The target is a helix-turn-helix transcriptional regulator from an Oscillospiraceae bacterium, or possibly one domain of it. Its binding site combines several helices with a loop whose backbone is open to hydrogen bonding.

Target sequence: MATIHNLEIAERMRAIRELSDYTVEEMAALMHISAEEYASYETGSVDIPISALYDMSNTLQVSITELLTGEQAKMRVYSVTRAGKGVEVERSSAYKYRDLAHNFAGRRVSPFLVTIAPADEAEPYHLNTHTGHEYHYCLEGAFKIQINGNEIEIRQGDSLYFDSSFPHGMKAMDGKPANVLVVVI

Starting binder, a 66-residue minibinder: DDLRDAMDDFYDAFIEDEEVQDLLENGELDKNDPRFPVYLAEGLYENGFKFTVSNYFDFLERRGLI

Computed backbone of the complex, before any changes:
Amino acid sequence: MATIHNLEIAERMRAIRELSDYTVEEMAALMHISAEEYASYETGSVDIPISALYDMSNTLQVSITELLTGEQAKMRVYSVTRAGKGVEVERSSAYKYRDLAHNFAGRRVSPFLVTIAPADEAEPYHLNTHTGHEYHYCLEGAFKIQINGNEIEIRQGDSLYFDSSFPHGMKAMDGKPANVLVVVI
Amino acid sequence: DDLRDAMDDFYDAFIEDEEVQDLLENGELDKNDPRFPVYLAEGLYENGFKFTVSNYFDFLERRGLI
């Protein structure tokens, strides 16, 4: 019978493998074991050899501490976030934010996928300020952004760079949501 | 079993070691540090022990380390 510790470690193994963008087959090959054997470790239904954890830790350059104790994995070389898999964060009630690099240690910028819902033309902007800068690339749709009282239309394919210490807020245009890559610096 | 007894012997020797005792007395090593079990796992692994997650957590529980 698998213990709770095997289940917890199995979940961490799967999470770290996915952050490293390896399939079960690829991870198994890197660890020099069969795909069937590796897959069994991720079920939490078999007793995991400690040597497998060390092999995985060394292969992926993740601390064994993170596997054994559940400290948040810290990716140091690269971290892959697949479409739709970013970490939702609360930054404003007006927009949906997905953090695209949540687990990368020491990141110097914060990239988000932001969905801006349509709003009535009469609704006031929800203005924010914070230190630093923002870069926007409009992936889909269009939005208006007010920066320090100035309105700017940003459409699909447009980019914008601004000092976020000035009051700013966005509204989607044309009655449709807008999807924007936002990099906070 | 034989592995369980060997792990216990390893821990007893580890904790009785003069350098380890010095570190414990100086506060440089702390049994209550959540990383202390990780140091033990590393020591066991480096000394050629072949053990599993279940063996290891059973050992920790028996020794009062978790």
């Amino acid at each position: 019978m698998a213990t709770i510790h095997n289940l917890e470690i199995a979940e961490r193994m799967r999470a770290i493998r996915e952050l490293s963008d390896y399939t079960v087959e690829e991870m198994a090959a890197l660890m020099h074991i069969s795909a069937e054997e590796y897959a069994s470790y991720e079920t939490g239904s078999v007793d995991i050899p400690i040597s497998a954890l060390y092999d995985m830790s060394n292969t992926l350059q993740v601390s064994i501490t993170e596997l054994l104790t559940g400290e948040q994995a810290k990716m140091r070389v690269y971290s892959v976030t697949r479409a739709g898999k970013g970490v939702e964060v609360e930054r404003s009630s007006a927009y949906k934010y997905r953090d695209l690099a949540h687990n990368f240690a020491g990141r110097r910028v914060s990239p988000f996928l932001v969905t801006i819902a349509p709003a009535d033309e009469a609704e006031p902007y929800h203005l924010n300020t914070h230190t630093g800068h923002e870069y926007h690339y409009c992936l889909e749709g269009a939005f208006k952004i007010q920066i320090n009282g100035n309105e700017i239309e940003i459409r699909q394919g447009d980019s914008l760079y601004f000092d976020s210490s000035f009051p700013h807020g966005m509204k989607a245009m044309d009655g449709k949501p807008a999807n924007v890559l936002v990099v906070v610096i | 079993d034989d592995l369980r007894d060997a792990m216990d012997d390893f821990y007893d020797a580890f904790i009785e070691d003069e350098e380890v005792q010095d570190l414990l007395e100086n506060g440089e090593l702390d049994k209550n540090d959540p990383r202390f079990p990780v140091y033990l796992a590393e020591g066991l692994y480096e000394n050629g022990f072949k053990f599993t997650v279940s063996n290891y957590f059973d050992f920790l529980e028996r020794r009062g380390l978790i």

At the outset, the binder's third helix lies against target Ser51, Tyr54, Thr65 and Leu68. The following loop and fourth helix meet the target's stretch from Asp47 to Ile50, along with its His5, Asn6 and Ile9. All structures and binding changes here come from computation, not from laboratory measurement. Each variant makes swaps in the parent sequence, meaning the best binder so far, and is compared with it.

What happens with V53S/E61T, both in the binder's fourth helix?

Prediction: The pair is expected to hurt and is dropped. Binder Val53 nestles against target His5, Asn6, Ile9 and Ile48. Serine keeps the backbone hydrogen bond to Ile48 and adds polar bonds, but gives up that packing, while binder Ser54 loses its bond to target Asn6. Thr61 also lacks the hydrogen bond that Glu61 makes to target His5, so either swap could be responsible.

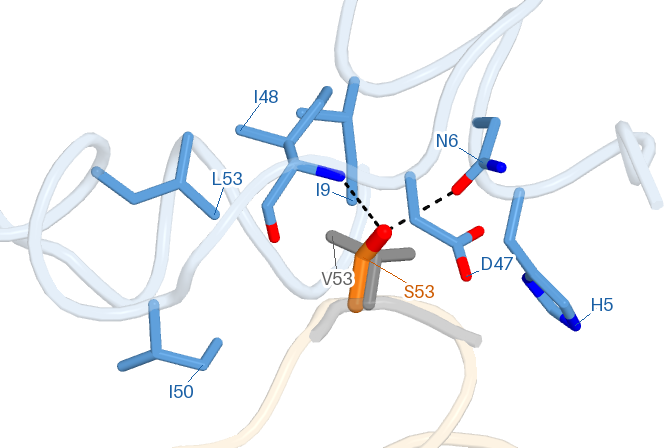
V53S near target His5, Asn6, Ile9 and Ile48, with the old side chain gray, the new one orange and target residues blue. In every panel, a dashed line is a polar contact in that particular model; the text counts only contacts that most of the models share.

How does R35K/Y56F fare, in the third and fourth helices?

Prediction: It is predicted to be helpful and becomes the parent sequence. Binder position 35 stays positively charged and only grazes target Thr65. Position 56 sheds a hydroxyl and remains at the fringe of target Ile50. These contacts do not explain the gain, and neither swap can be credited alone.

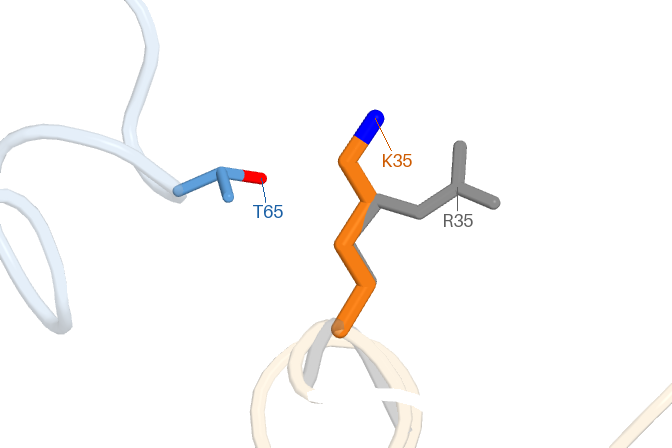
R35K beside target Thr65.

What about E42P/S54T, in the same two helices?

Prediction: This variant is expected to hurt badly and is set aside. Binder Glu42 has a backbone hydrogen bond to target Tyr54, which disappears with proline. Thr54 preserves serine's bonds to target Asn6 and Asp47, and binder Lys35 gains a salt bridge to target Glu71. Proline tends to disrupt helices, making it the likelier culprit, though threonine may contribute.

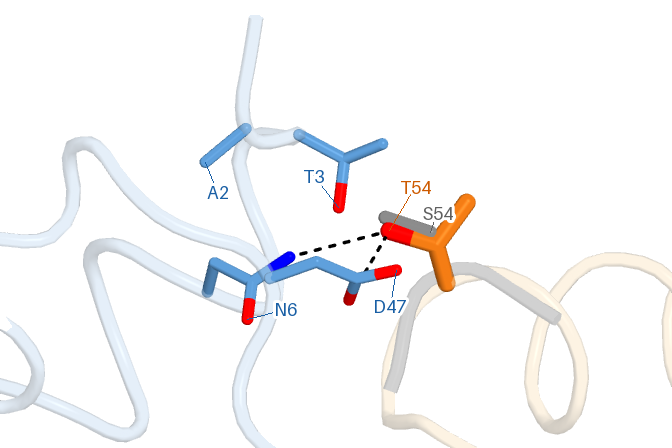
S54T with target Thr3, Asn6 and Asp47.

What if two phenylalanines are exchanged, as in F51H/F57L?

Prediction: The swaps are predicted to be very harmful, so both phenylalanines stay. In the parent sequence, loop residue Phe51 rests on target Ile50 and pairs with its backbone, while Phe57 in the fourth helix leans on target His5. The variant cannot be placed reliably on the target, so its contacts are unknown. A more polar ring at 51 and a smaller side chain at 57 may weaken the interface or the binder's own core.

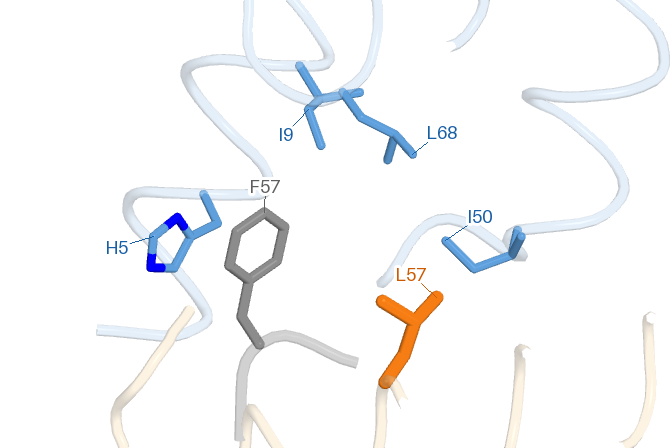
F57L, with the variant overlaid on the parent's pose, near target His5, Ile9, Ile50 and Leu68.

How does the interface respond to Y45F/V53Q?

Prediction: A large harmful effect is predicted, and neither swap is kept. In the third helix, binder Phe45 sits against target Ser51 and Tyr54 just as tyrosine does. Gln53 forms hydrogen bonds to target Asn6 and Asp47 but loses valine's contact with His5, and binder Ser54 no longer bonds to Asn6. As with serine, new polar bonds at 53 seem a poor trade for valine's fit, although the missing hydroxyl at 45 could also matter.

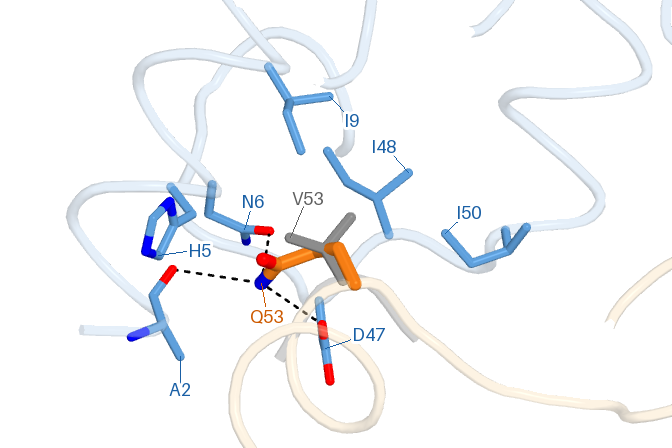
V53Q among target His5, Asn6, Ile9, Asp47 and Ile48.

What does V38I/A41P do within the third helix?

Prediction: It is expected to hurt severely and is discarded. The binder shifts on the target: position 38 leaves target Thr65 for Ser51 and Asp55, and Pro41 loses alanine's faint contact with target Tyr54 and Leu68. Binder Leu3 and Met7 move into the interface, while Glu42 and Tyr45 let go of target Tyr54. Proline plausibly distorts the helix, but its effect cannot be separated from that of the bulkier isoleucine.

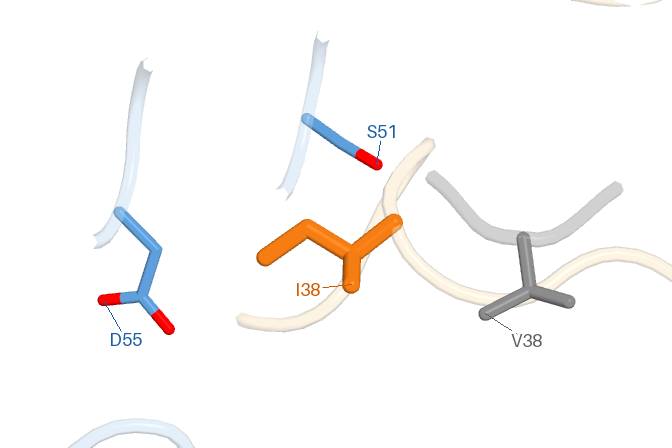
V38I near target Ser51 and Asp55, with the old binder overlaid on the new pose.

What comes of K35L/F51Y?

Prediction: The pair is predicted to be harmless, with no gain, so the parent sequence stands. Binder Leu35 makes fuller contact with target Thr65 than lysine does. Tyr51 retains both the packing and the backbone bond with target Ile50, suggesting room for a hydroxyl on this ring.

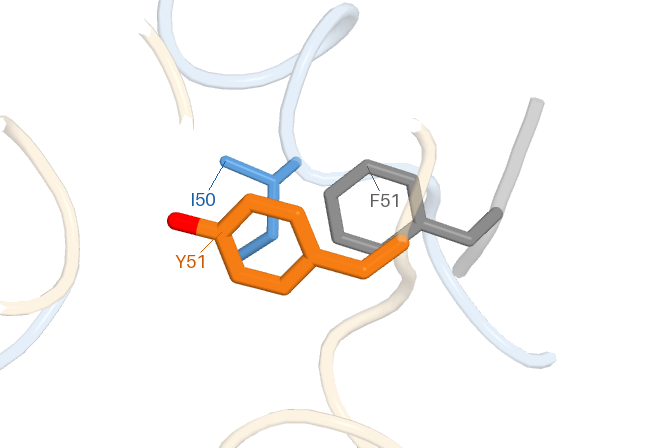
F51Y beside target Ile50.

What if two side chains grow, as in A41I/F51W?

Prediction: This is expected to hurt greatly and is not carried forward. Binder Ile41 reaches target Ile64 and Leu68, and Trp51 keeps phenylalanine's contacts with target Ile50, but binder Tyr45 comes away from target Ser51. The large indole or the beta-branched isoleucine may crowd its neighbours.

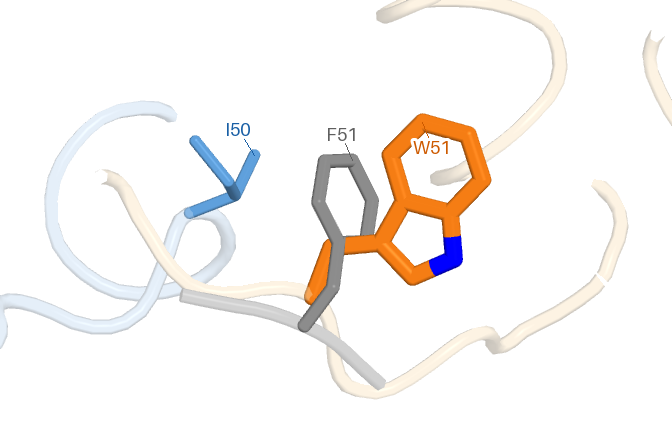
F51W beside target Ile50.

How does leucine do at both positions, in A41L/F51L?

Prediction: These swaps are predicted to be harmless, leaving the parent sequence in place. Binder Leu41 settles against target Ile50, Tyr54 and Leu68, and Leu51 keeps the loop's hold on Ile50. Binder Phe57 gains contact with target Leu68, while Glu42 loses its backbone bond to target Tyr54. Position 51 apparently need not be aromatic, at least alongside Leu41.

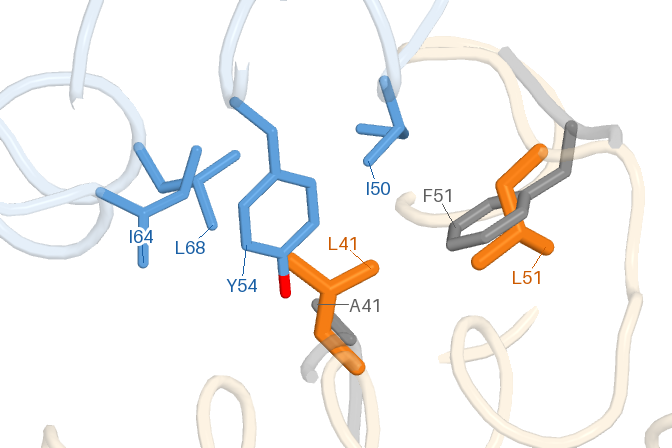
A41L/F51L with target Ile50, Tyr54, Ile64 and Leu68.

What happens when the loop leucine has a different partner, in F51L/V53A?

Prediction: The combination is predicted to be strongly harmful and is dropped. Binder Leu51 still holds target Ile50. Ala53 keeps the backbone bond to target Ile48 but loses all of valine's packing. Binder Tyr45 also leaves target Tyr54, though new contacts form elsewhere. Since F51L is tolerated with Leu41, the space left by shrinking Val53 is the likelier cause.

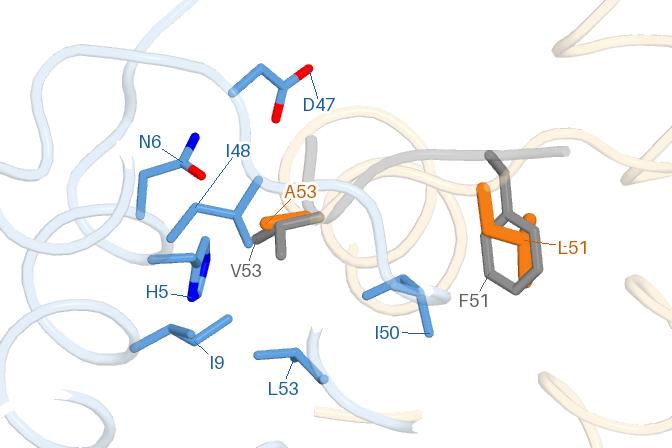
F51L/V53A with target His5, Asn6, Ile9, Ile48 and Ile50.

What is the effect of L23K/E42N, in the second and third helices?

Prediction: The pair is expected to help, and both swaps enter the parent sequence. Binder Asn42 keeps glutamate's backbone bond to target Tyr54 and adds a side-chain hydrogen bond to it. The backbone of binder Ala41 now bonds to that tyrosine too. A short, neutral amide plausibly suits the tyrosine hydroxyl. Position 23 has no lasting target contact before or after, but an indirect contribution remains possible.

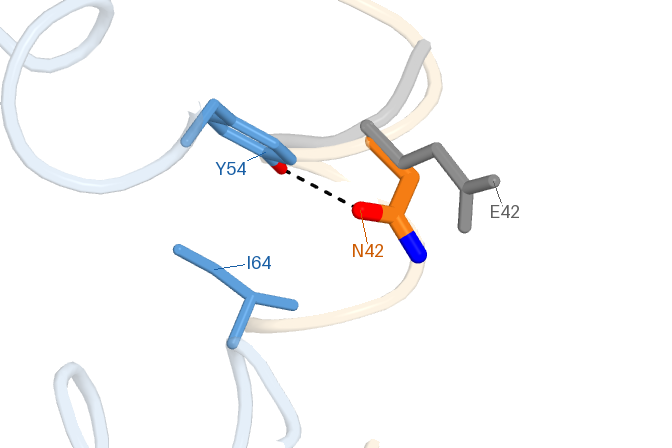
E42N with target Tyr54 and Ile64.

How does A41L/G43A fare on either side of binder Asn42?

Prediction: It is expected neither to help nor to hurt, and is not adopted. Binder Leu41 lies against target Ile50, Tyr54 and Leu68, and binder Phe57 also reaches Leu68. However, the backbone bonds from binder positions 41 and 42 to Tyr54 vanish, so packing may simply replace hydrogen bonding. Ala43, like glycine, stays clear of the target.

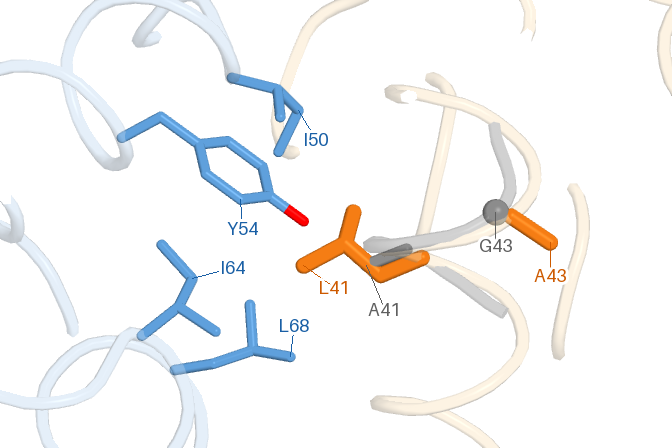
A41L/G43A with target Ile50, Tyr54, Ile64 and Leu68.

What follows from altering the third helix's charges with K35D/E46N?

Prediction: The change is predicted to be harmless, and the parent sequence stays. Binder Asp35 brushes target Thr65 as lysine does, and position 46 has no stable target contact with either residue. Charge seems to matter little at these positions.

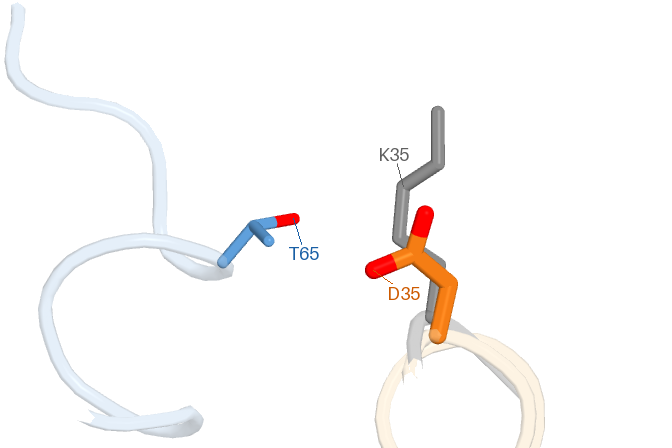
K35D beside target Thr65.

What about A13D/R63Q, in the first and fourth helices?

Prediction: These swaps are predicted to be harmless but bring no advantage, and are left behind. Neither binder position engages the target before or after, which probably explains why the more negative charge makes little difference.

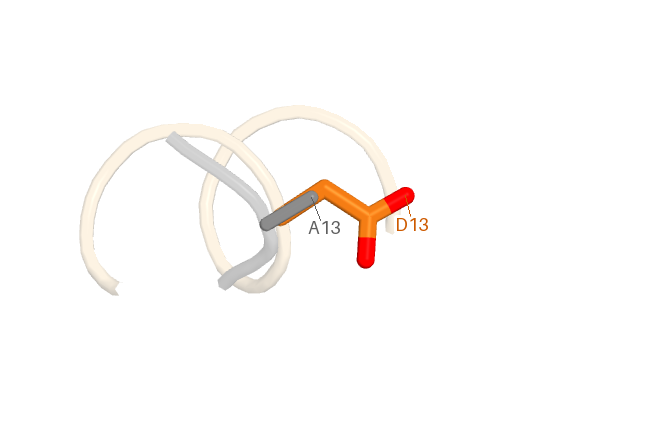
A13D, with no target residue near enough to be drawn.

How do two earlier swaps behave together, as A41L/R63Q?

Prediction: This pairing is expected to be harmless, and the parent sequence is retained. Binder Leu41 touches target Ile50, Tyr54 and Ile64, and binder Phe57 gains target Leu68, again at the cost of the backbone bonds to Tyr54. Gln63 remains out of contact. Every Leu41 variant comes out about level, which supports the idea of an even trade.

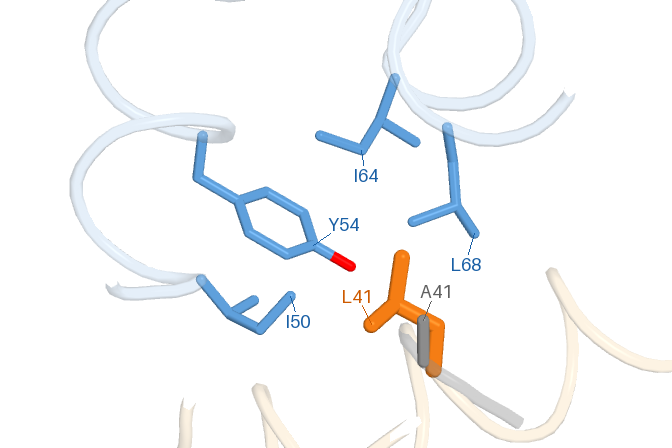
A41L with target Ile50, Tyr54, Ile64 and Leu68.

What does N42R/S54T do at two hydrogen-bonding positions?

Prediction: It is expected to hurt and is not kept. Binder Arg42 retains the backbone bond to target Tyr54 but lacks asparagine's side-chain bond, and binder Ala41 loses its bond as well. Thr54 keeps serine's bonds to target Asn6 and Asp47 and adds contact with Thr3. The thinner network around Tyr54 is a plausible cause, but both variants containing S54T fare worse, so threonine is not cleared.

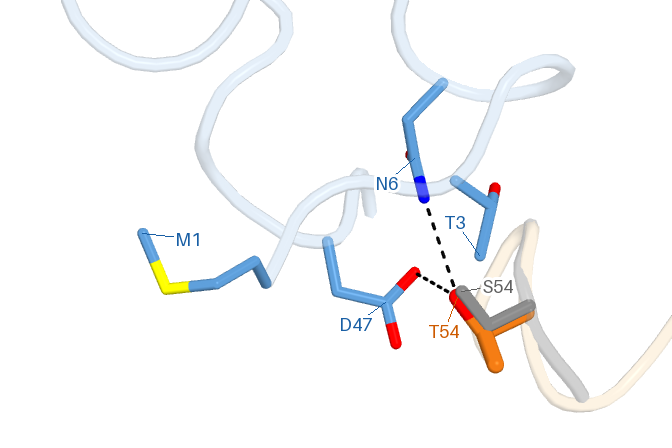
S54T with target Met1, Thr3, Asn6 and Asp47.

The best design overall carries L23K/R35K/E42N/Y56F. It is predicted to bind better than the starting binder, and its interface is modelled with confidence.

Final sequence: DDLRDAMDDFYDAFIEDEEVQDKLENGELDKNDPKFPVYLANGLYENGFKFTVSNFFDFLERRGLI

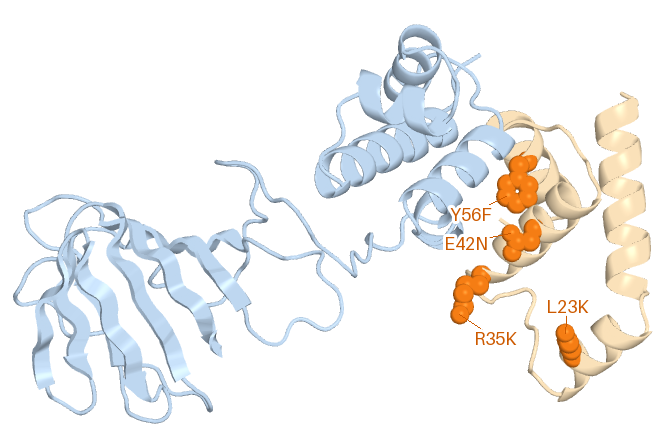
The final complex, with the target pale blue, the binder pale orange and side chains that differ from the start as orange spheres.

For this target, the predictions favor a binder that pairs its backbone at positions 51 and 53 with target Ile50 and Ile48 and surrounds those bonds with nonpolar packing. Binder position 53 appears to want compact, hydrophobic valine, while 51 accepts phenylalanine and, in the combinations tried, tyrosine or leucine. Nearby, the small hydroxyl residues Thr52 and Ser54 of the binder bond to target Asp47, Ser54 also reaches target Asn6, and binder Phe57 covers target His5 and Ile9.

Along the third helix, the predictions favor enclosing target Tyr54 with the binder's aromatic Tyr45, the short amide of Asn42 and the backbone of Ala41, where leucine is an even alternative. Binder Val38 adds packing against target Thr65, and peripheral position 35 tolerates varied chemistry. Because swaps come in pairs, individual blame is an inference, but the predictions argue against proline in the third helix, smaller or polar residues at 53, and the combinations F51H/F57L, A41I/F51W and N42R/S54T.